Designing an antibody Fv against a YafO family toxin

A lysine projects from a helix at the centre of this site, meeting an aspartate, an isoleucine and a phenylalanine of the starting antibody. It belongs to the target, a type II toxin-antitoxin system YafO family toxin from Providencia. Every structure and binding outcome here is computed, and none is measured.

Target: MPIVTITPRYKDNGVYRKYAAKLSAALNGSSLSGYVGKFADFRNSAIARQSFIEKVHIKTPNEKPWDGETRQAVRVSDNFLVFCKHCMYANIQSLIIKRY

Starting Fv: VH: QVQLVQSGAEVKKPGASVKVSCKASGYTFTDDILHWVRQAPGQGLEWMGETDLLVGETTYNEKFKGKATMTRDTSTSTAYMELSSLRSEDTAVYYCTIDEGFDAALAYWGQGTLVTVSS VL: DIVMTQTPLSLSVTPGQPASISCRSSQSLLDDFGDNLLEWYLQKPGQSPKLLIYKASNRFSGVPDRFSGSGSGTDFTLKISRVEAEDVGVYYCFQDLLDPFTFGQGTKLEIK

In silico complex, binder last:
């Protein structure tokens, strides 16, 4: 079960901390937040795979969360939390947010 | 519809500890964040920390690390804050308050619990 | 820590007149989603704080429309278009962008 951490740039950021807690619950299979969706990877980026970079679909703070009855595997969005998962760590790096 | 009901006022001697409870009625704990805020007599508001009610993880204001321990019990929809090694400077009203989802707005407040530390 | 500075710290207003409270943060409160993570609270005498404005300019449910928030980045203002007797209390700004989350010192509003 990976230990979730946050890159130094965002370590004190309240939104990133909220996503960190929700990512931790999703990765250990204990609880699924309505703001966390399907896990995905960067299938078309060899650099991302060599660097262990993954992503997870998210709902942003201003969006309605997924219904608790919606299975994680079908929770898709245009917005992502990007993290590096290696050994016993999942390190949150950034967000990818669809612009306008 | 969310109501936060806190435990009653406490009078303690220096060196003791106190555990303040905050029960959420009208709903079950969800994705919400529960915060603790203190207000010393005649002073302003001070954020002490937060507990993610879904996962149980807590973030403390560094000023209160080692002084406060924040926990929650999902089966009873109750959050707790324990203050250890009480000193007279810990005399304050302690509020619990809920931040719904990611709105980052402290929308629902408990009535406050006065903790008085005196010899 | 982000320091939140309110001005004035005390305000005495004739009923029916406007009031304005300023809050300045030591760094920008703008998040990655384009929101300013700044809230305004009113604590009436003997009561718990109540949320008035969130994300700088959004009125919380049930808050009268005479209250409005504005500002961006580091400078924020709460305005009351016509002060009423029930508006007496202490007003706090609050940032929840960066830990530790911090309140301003408070502005006490009284009726003349």
């Amino acid at each position: 079960m990976p230990i979730v951490t946050i890159t130094p740039r965002y370590k004190d950021n309240g939104v990133y901390r909220k996503y960190a807690a929700k990512l931790s619950a999703a990765l250990n299979g204990s609880s699924l937040s309505g703001y966390v969706g399907k896990f995905a990877d960067f299938r078309n980026s060899a650099i991302a795979r060599q660097s262990f970079i993954e992503k997870v679909h998210i709902k942003t703070p201003n969006e309605k969360p997924w219904d608790g009855e919606t299975r994680q595997a079908v929770r898709v969005s245009d917005n992502f939390l990007v993290f590096c998962k290696h050994c016993m760590y999942a390190n949150i790096q950034s967000l990818i947010i669809k612009r306008y | 519809q969310v109501q936060l009901v806190q435990s009653g006022a406490e009078v303690k001697k220096p060196g003791a500890s106190v555990k303040v409870s905050c029960k959420a009625s009208g709903y079950t704990f969800t994705d919400d964040i529960l915060h603790w805020v203190r207000q010393a007599p005649g002073q302003g508001l001070e954020w002490m920390g937060e507990t993610d009610l879904l996962v149980g993880e807590t973030t403390y204001n560094e000023k209160f690390k080692g002084k406060a321990t924040m926990t929650r019990d999902t089966s009873t929809s109750t959050a707790y804050m324990e203050l250890s090694s009480l000193r007279s400077e810990d005399t304050a009203v302690y509020y619990c308050t809920i931040d719904e989802g990611f709105d980052a707005a402290l929308a629902y407040w408990g009535q406050g619990t006065l903790v008085t530390v005196s010899s | 820590d982000i320091v939140m500075t309110q001005t004035p710290l005390s305000l005495s207003v004739t009923p029916g007149q406007p009031a304005s409270i300023s809050c300045r943060s030591s760094q920008s409160l703008l998040d990655d989603f384009g929101d300013n993570l700044l809230e305004w609270y009113l604590q009436k005498p003997g009561q718990s704080p109540k949320l008035l404005i969130y994300k700088a300019s959004n009125r919380f449910s049930g808050v009268p429309d005479r209250f409005s928030g504005s500002g961006s980045g580091t400078d924020f203002t709460l305005k009351i278009s016509r002060v009423e007797a029930e508006d007496v209390g202490v007003y706090y700004c609050f940032q929840d962008l960066l830990d530790p989350f911090t309140f301003g010192q408070g502005t006490k509003l009284e009726i003349k």

Numbering runs sequentially along each chain, not by an antibody scheme. Binder residues are marked heavy-chain or light-chain, and the residues they contact are the target's. Each trial mutates the parent sequence, meaning the best design so far.

1. How does light-chain F33V compare with the parent sequence? This CDR-L1 phenylalanine rests against target Val15, Thr60, Pro61, Leu95 and Ile97. Result: It probably underperforms by a wide margin. No reliable pose emerges, and valine may be too small for this largely hydrophobic patch.

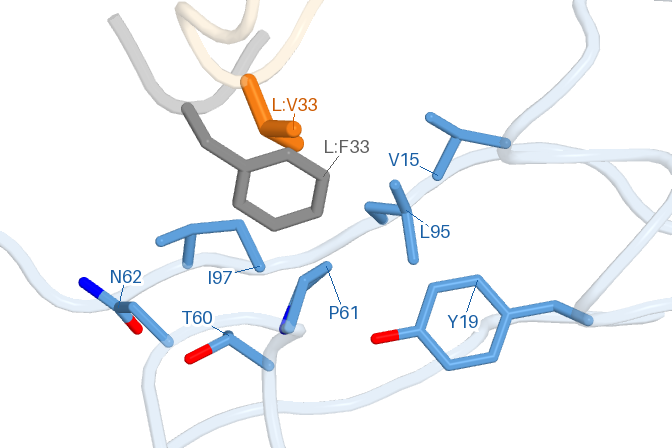
Light-chain F33V, with the old side chain gray, the new one orange, and target residues including Val15, Pro61 and Ile97 blue. Each close-up shows one of several predicted models, with close polar atoms joined by dashes; some don't hold up in repeat predictions, and the text doesn't count them.

2. Is affinity likely to rise or fall with heavy-chain G101P and light-chain D99V? The glycine grazes target Lys18, while the aspartate salt-bridges Arg17 and shares a backbone hydrogen bond with Asp12. Result: Likely to fall sharply. The complex becomes uncertain; the lost charge or a stiffened CDR-H3 could be responsible.

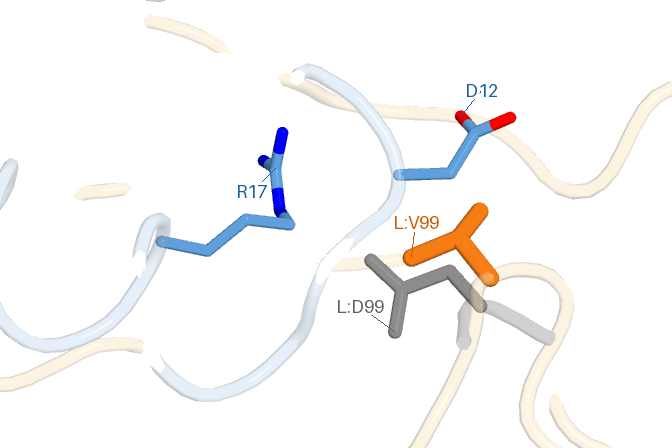
Light-chain D99V beside target Asp12 and Arg17.

3. Tighter or looser binding after heavy-chain L54Y with light-chain F33W, L97I and D99F? The old residues respectively brush target Ser31, cover the Val15 patch, bond to Gly14's backbone and pair with Arg17. Result: Looser, as predicted. Without a dependable structure, no single cause stands out.

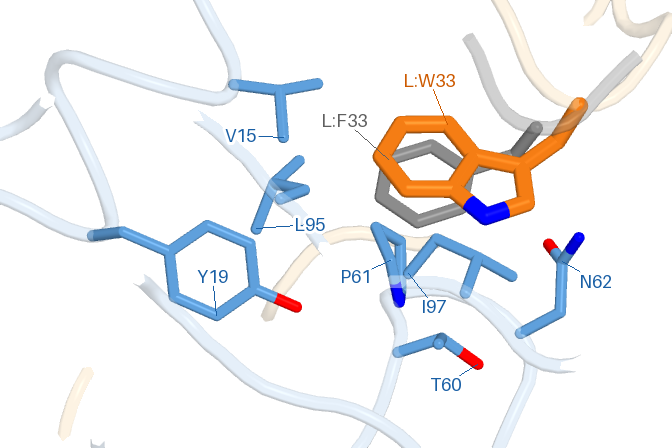
Light-chain F33W near target Val15, Pro61 and Leu95.

4. Does light-chain D32I make a better binder? This CDR-L1 aspartate has no consistent target contact. Result: No, a far poorer one is predicted. The binder finds no settled placement, which the old contacts do not explain.

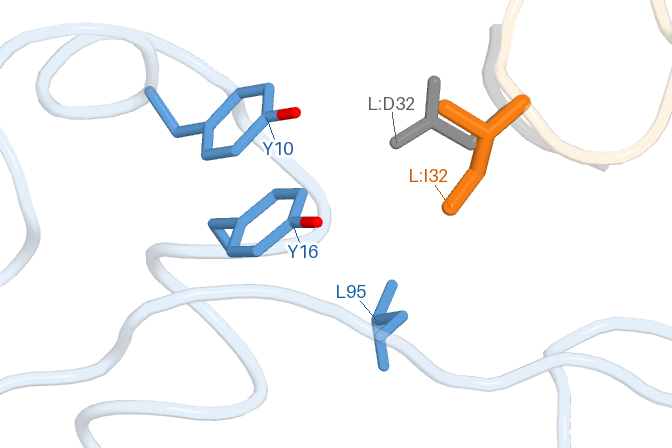
Light-chain D32I with target Tyr10, Tyr16 and Leu95.

5. Do heavy-chain D31M and L54H with light-chain L97Y and L98K help or hurt? The CDR-H1 aspartate salt-bridges target Lys22, and the leucines meet Ser31, Gly14 and Asn13. Result: They hurt predicted binding badly. The pose is unresolved, and losing the salt bridge is one possible cause.

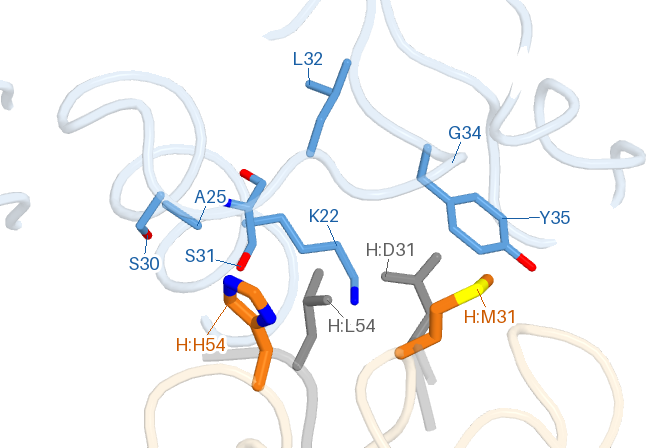
Heavy-chain L54H and D31M, laid onto the earlier pose, near target Lys22 and Ser31.

6. How do heavy-chain D31Q and F102Y with light-chain F33Y and L98E fare? Heavy-chain Phe102, in CDR-H3, nestles among target Lys18, Tyr19, Lys22, Tyr35 and Pro61; the others contact Lys22, the Val15 patch and Asn13. Result: They probably fall far below the parent sequence. No convincing complex forms, perhaps partly because the added hydroxyls are costly to bury.

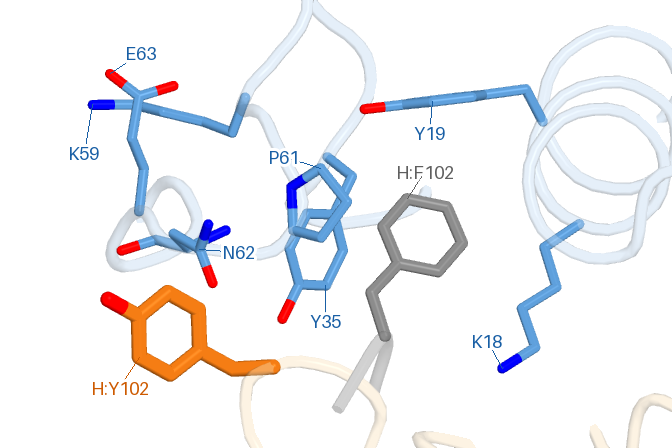
Heavy-chain F102Y, laid onto the earlier pose, among target Lys18, Tyr19 and Tyr35.

7. Is heavy-chain F102W with light-chain F33W, L97V and L98E likely to gain or lose affinity? Both phenylalanines touch target Pro61, and the CDR-L3 leucines meet Gly14 and Asn13. Result: Likely to lose a great deal. There is no trustworthy pose, though the larger rings may crowd the site.

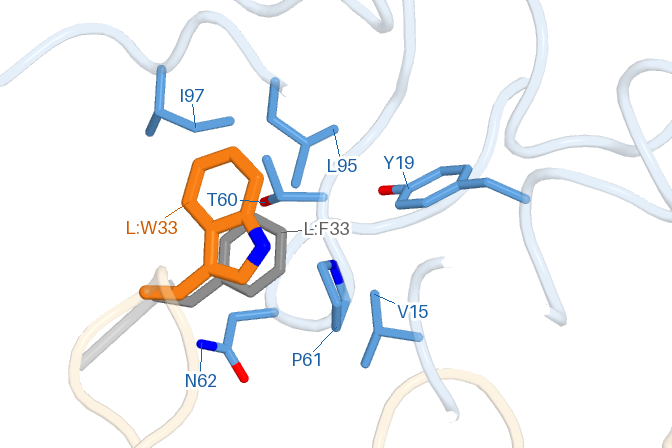
Light-chain F33W, laid onto the earlier pose, near target Val15, Pro61 and Ile97.

8. Tighter or looser after heavy-chain D52W? This CDR-H2 aspartate lies against target Ala21. Result: Tighter in the prediction, so the mutation joins the parent sequence. Tryptophan spans Ala20, Ala21 and Ser24, an uncharged helix face that plausibly suits it better than a carboxylate.

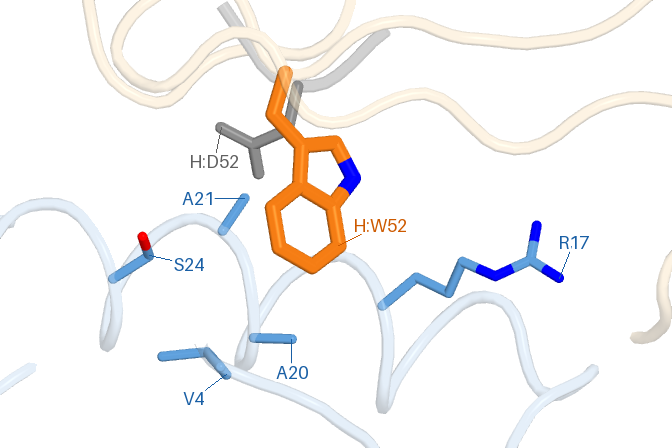
Heavy-chain D52W by target Ala20, Ala21 and Ser24, with the old binder laid onto the new pose.

9. Does heavy-chain W52V improve on the tryptophan covering target Ala20, Ala21 and Ser24? Result: No, they are predicted to be on par, and tryptophan stays. Valine reaches only Ala21, suggesting that the previous gain owes more to replacing aspartate with something nonpolar than to wider coverage.

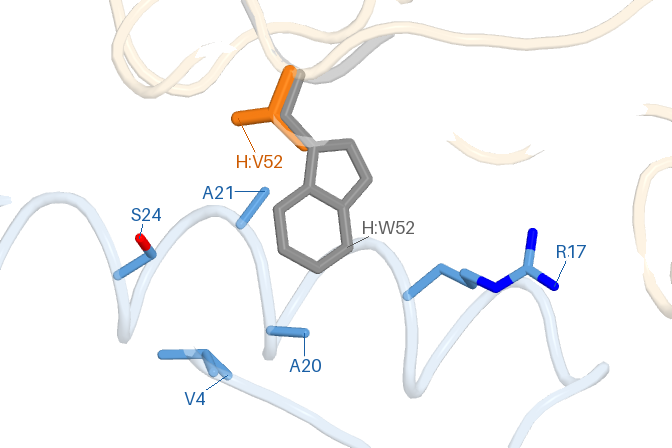
Heavy-chain W52V facing target Ala20, Ala21 and Ser24.

10. Does heavy-chain F102V help or hurt? The ring sits among target Lys18, Tyr19, Lys22, Tyr35 and Pro61. Result: It hurts modelled binding. Valine keeps all but Lys18, and hydrogen bonds from heavy-chain Gly101 to Lys18 and light-chain Phe33 to Asn62 disappear. New contacts from heavy-chain Asp31 apparently cannot compensate.

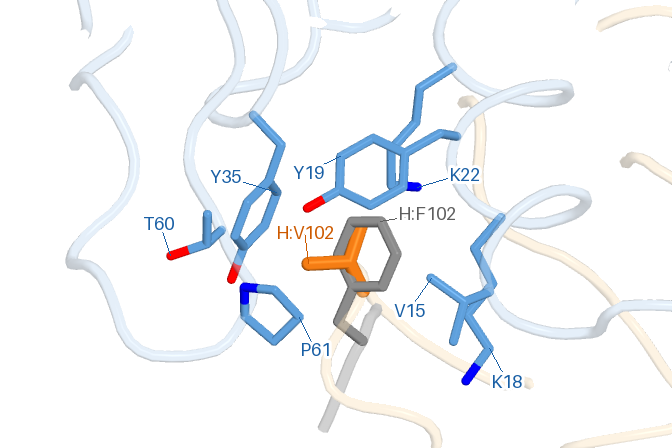
Heavy-chain F102V among target Lys18, Tyr19, Lys22 and Tyr35.

11. How do light-chain F33V and D96Y affect the binder? The phenylalanine covers the target's Val15 patch and hydrogen-bonds to Asn62; the aspartate skims Gly14 and Lys18. Result: The variant probably underperforms the parent sequence. Valine retains only Pro61 and Ile97, a loss that seems to outweigh tyrosine's packing against Gly14 and Lys18 and new hydrogen bonds elsewhere.

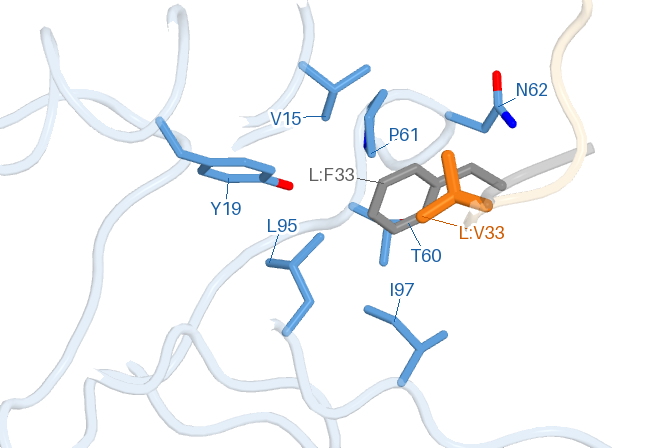
Light-chain F33V beside target Pro61, Asn62 and Ile97.

12. Should affinity rise or fall with heavy-chain W52T and light-chain F33D? The old rings cover the target's Ala21 face and Val15 patch. Result: Likely to fall steeply. No clear binding mode remains, and putting a charge on the hydrophobic patch is a plausible cause.

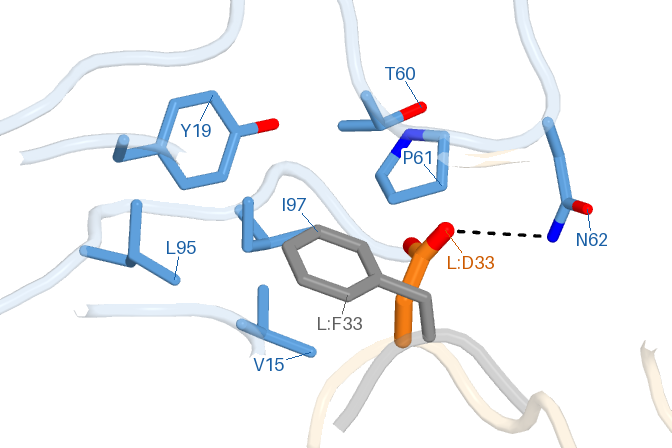
Light-chain F33D near target Val15, Leu95 and Ile97.

13. Tighter or looser after light-chain L37E and D96N? The leucine only brushes target Val15, and the aspartate Gly14 and Lys18. Result: Looser, by prediction. The new residues make the same faint contacts, which leaves the loss unexplained, though removing a negative charge near Lys18 may matter.

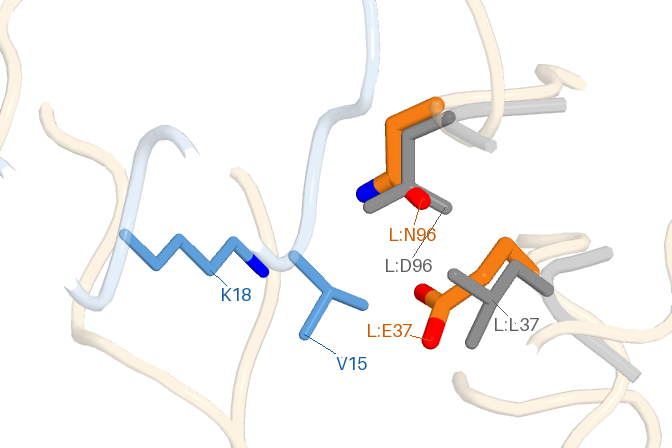
Light-chain D96N and L37E with target Val15 and Lys18.

14. Do heavy-chain W52F and F102Y with light-chain L37Y and L97Q give a better binder? The old residues meet the target's Ala21 face, Tyr19 region, Val15 and Gly14, respectively. Result: No, a much poorer one is expected, with no reliable pose. Heavy-chain F102Y again accompanies a loss, but is not isolated.

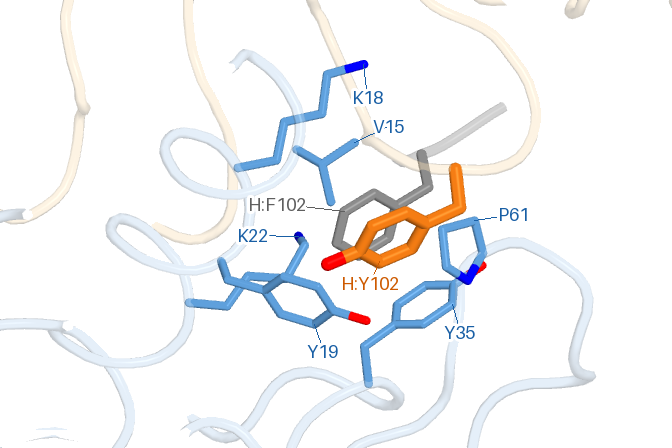
Heavy-chain F102Y among target Tyr19, Tyr35 and Pro61.

15. Do heavy-chain L106A and light-chain D35N, L37E and L98R help or hurt? The first position lacks a steady contact, the second hydrogen-bonds to target Asn62, the third grazes Val15, and the fourth skims Asp12 and Asn13. Result: They help predicted binding, and all are carried forward. The asparagine keeps the Asn62 bond, the glutamate settles against Val15, the arginine brushes Asp12, and the alanine stays clear. Heavy-chain Asp103 now hydrogen-bonds to Tyr35 and light-chain Asp96 salt-bridges Lys18, so the group's benefit may be indirect.

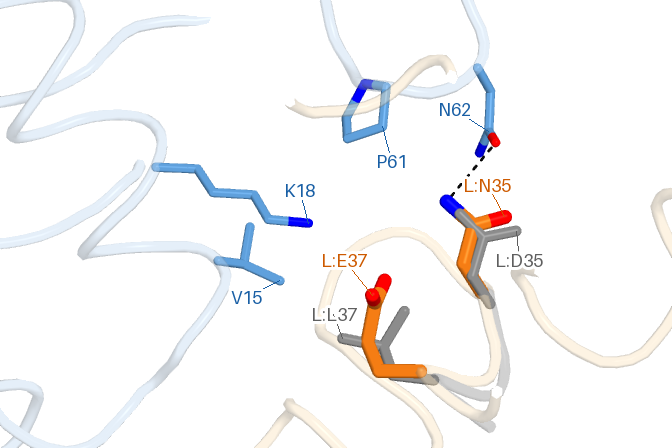
Light-chain D35N and L37E near target Val15, Lys18 and Asn62.

16. How do the reversions heavy-chain W52D and light-chain N35D, E37L and R98L compare? The outgoing tryptophan touches target Ala20 and Ala21, and the others Asn62, Val15 and, faintly, Asp12. Result: They probably trail the parent sequence by far. All make only glancing contact, and heavy-chain Asp103 loses its Tyr35 bond. The remaining mutation, heavy-chain L106A, appears unable to sustain the gains alone.

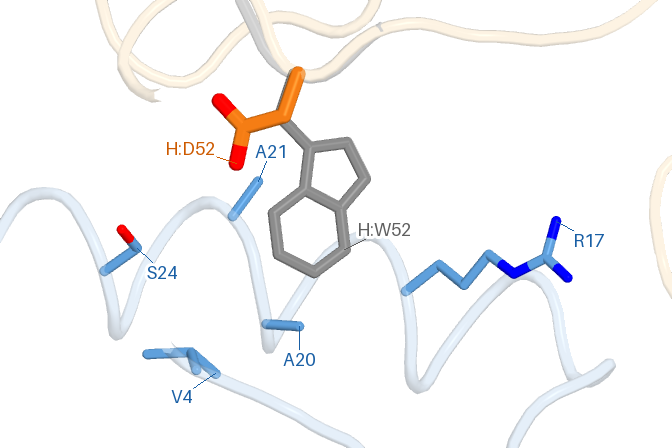
Heavy-chain W52D facing target Ala20, Ala21 and Ser24.

17. Is heavy-chain D99Y likely to gain or lose affinity? This CDR-H3 aspartate salt-bridges target Lys18. Result: Likely to lose it. Tyrosine leans on Lys18 and CDR-H2 adds packing at Arg17 and Ser24, but these seem not to replace the charge pair.

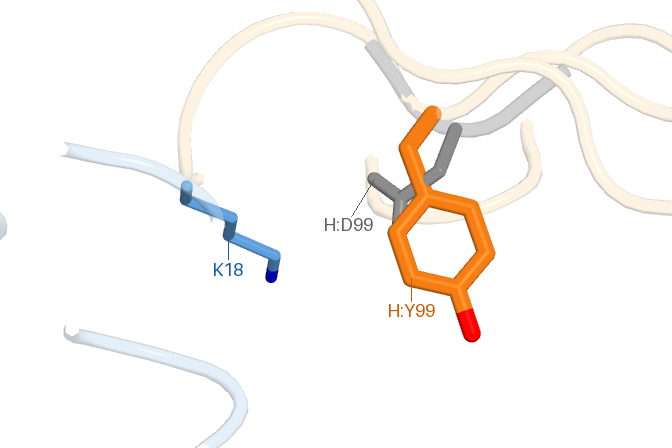
Heavy-chain D99Y beside target Lys18.

18. Tighter or looser after heavy-chain T58P and T59Y? The first threonine has no lasting contact, and the second rests on target Arg17. Result: Tighter as modelled, and both are kept. Tyrosine lies against Arg17, as heavy-chain Ile33 now does, while heavy-chain Trp52 and Val55 engage Ser24. The ring may suit arginine's flat end, and proline may steady CDR-H2 without touching the target, but neither is tested alone.

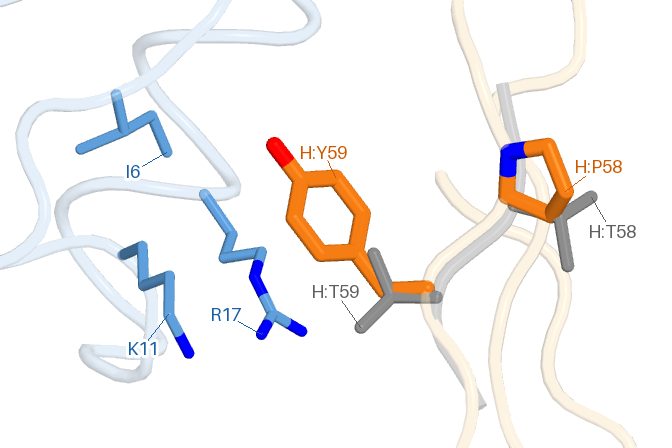
Heavy-chain T59Y and T58P with target Ile6, Lys11 and Arg17.

The best design comes from trial 18 and is predicted to bind far better than the start. It carries heavy-chain D52W, T58P, T59Y and L106A with light-chain D35N, L37E and L98R.

Final Fv: VH: QVQLVQSGAEVKKPGASVKVSCKASGYTFTDDILHWVRQAPGQGLEWMGETWLLVGEPYYNEKFKGKATMTRDTSTSTAYMELSSLRSEDTAVYYCTIDEGFDAAAAYWGQGTLVTVSS VL: DIVMTQTPLSLSVTPGQPASISCRSSQSLLDDFGNNELEWYLQKPGQSPKLLIYKASNRFSGVPDRFSGSGSGTDFTLKISRVEAEDVGVYYCFQDLRDPFTFGQGTKLEIK

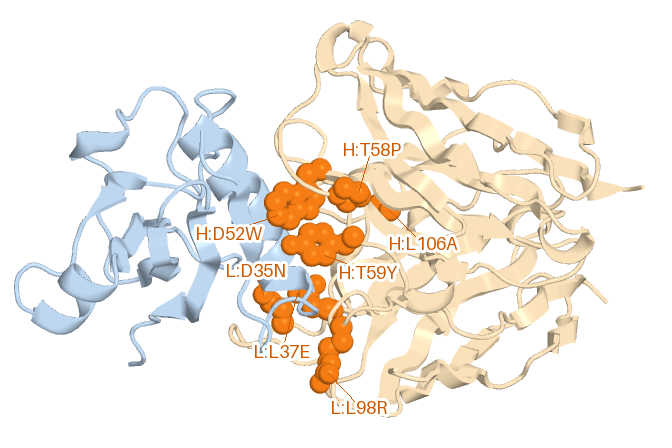
The final complex, with the target pale blue, the binder pale orange and side chains that differ from the start as orange spheres.

What does this target want from a binder? The predictions favor phenylalanine at light-chain 33, over the target's Val15 patch, and at heavy-chain 102, between target Tyr19, Tyr35 and Pro61. They favor acids facing the helix's positive charges: heavy-chain Asp99 and light-chain Asp96 at Lys18, heavy-chain Asp31 at Lys22, and heavy-chain Glu50 and light-chain Asp99 at Arg17. Heavy-chain 52 does well with tryptophan or valine against target Ala21, and the final model retains CDR-L3's backbone bonds to target Asp12 and Gly14.

The predictions disfavor shrinking either phenylalanine, trading a salt bridge for packing, and making light-chain Asp32 an isoleucine. Tyrosine or tryptophan in place of the phenylalanines also fares poorly, though that evidence comes only from combined mutations.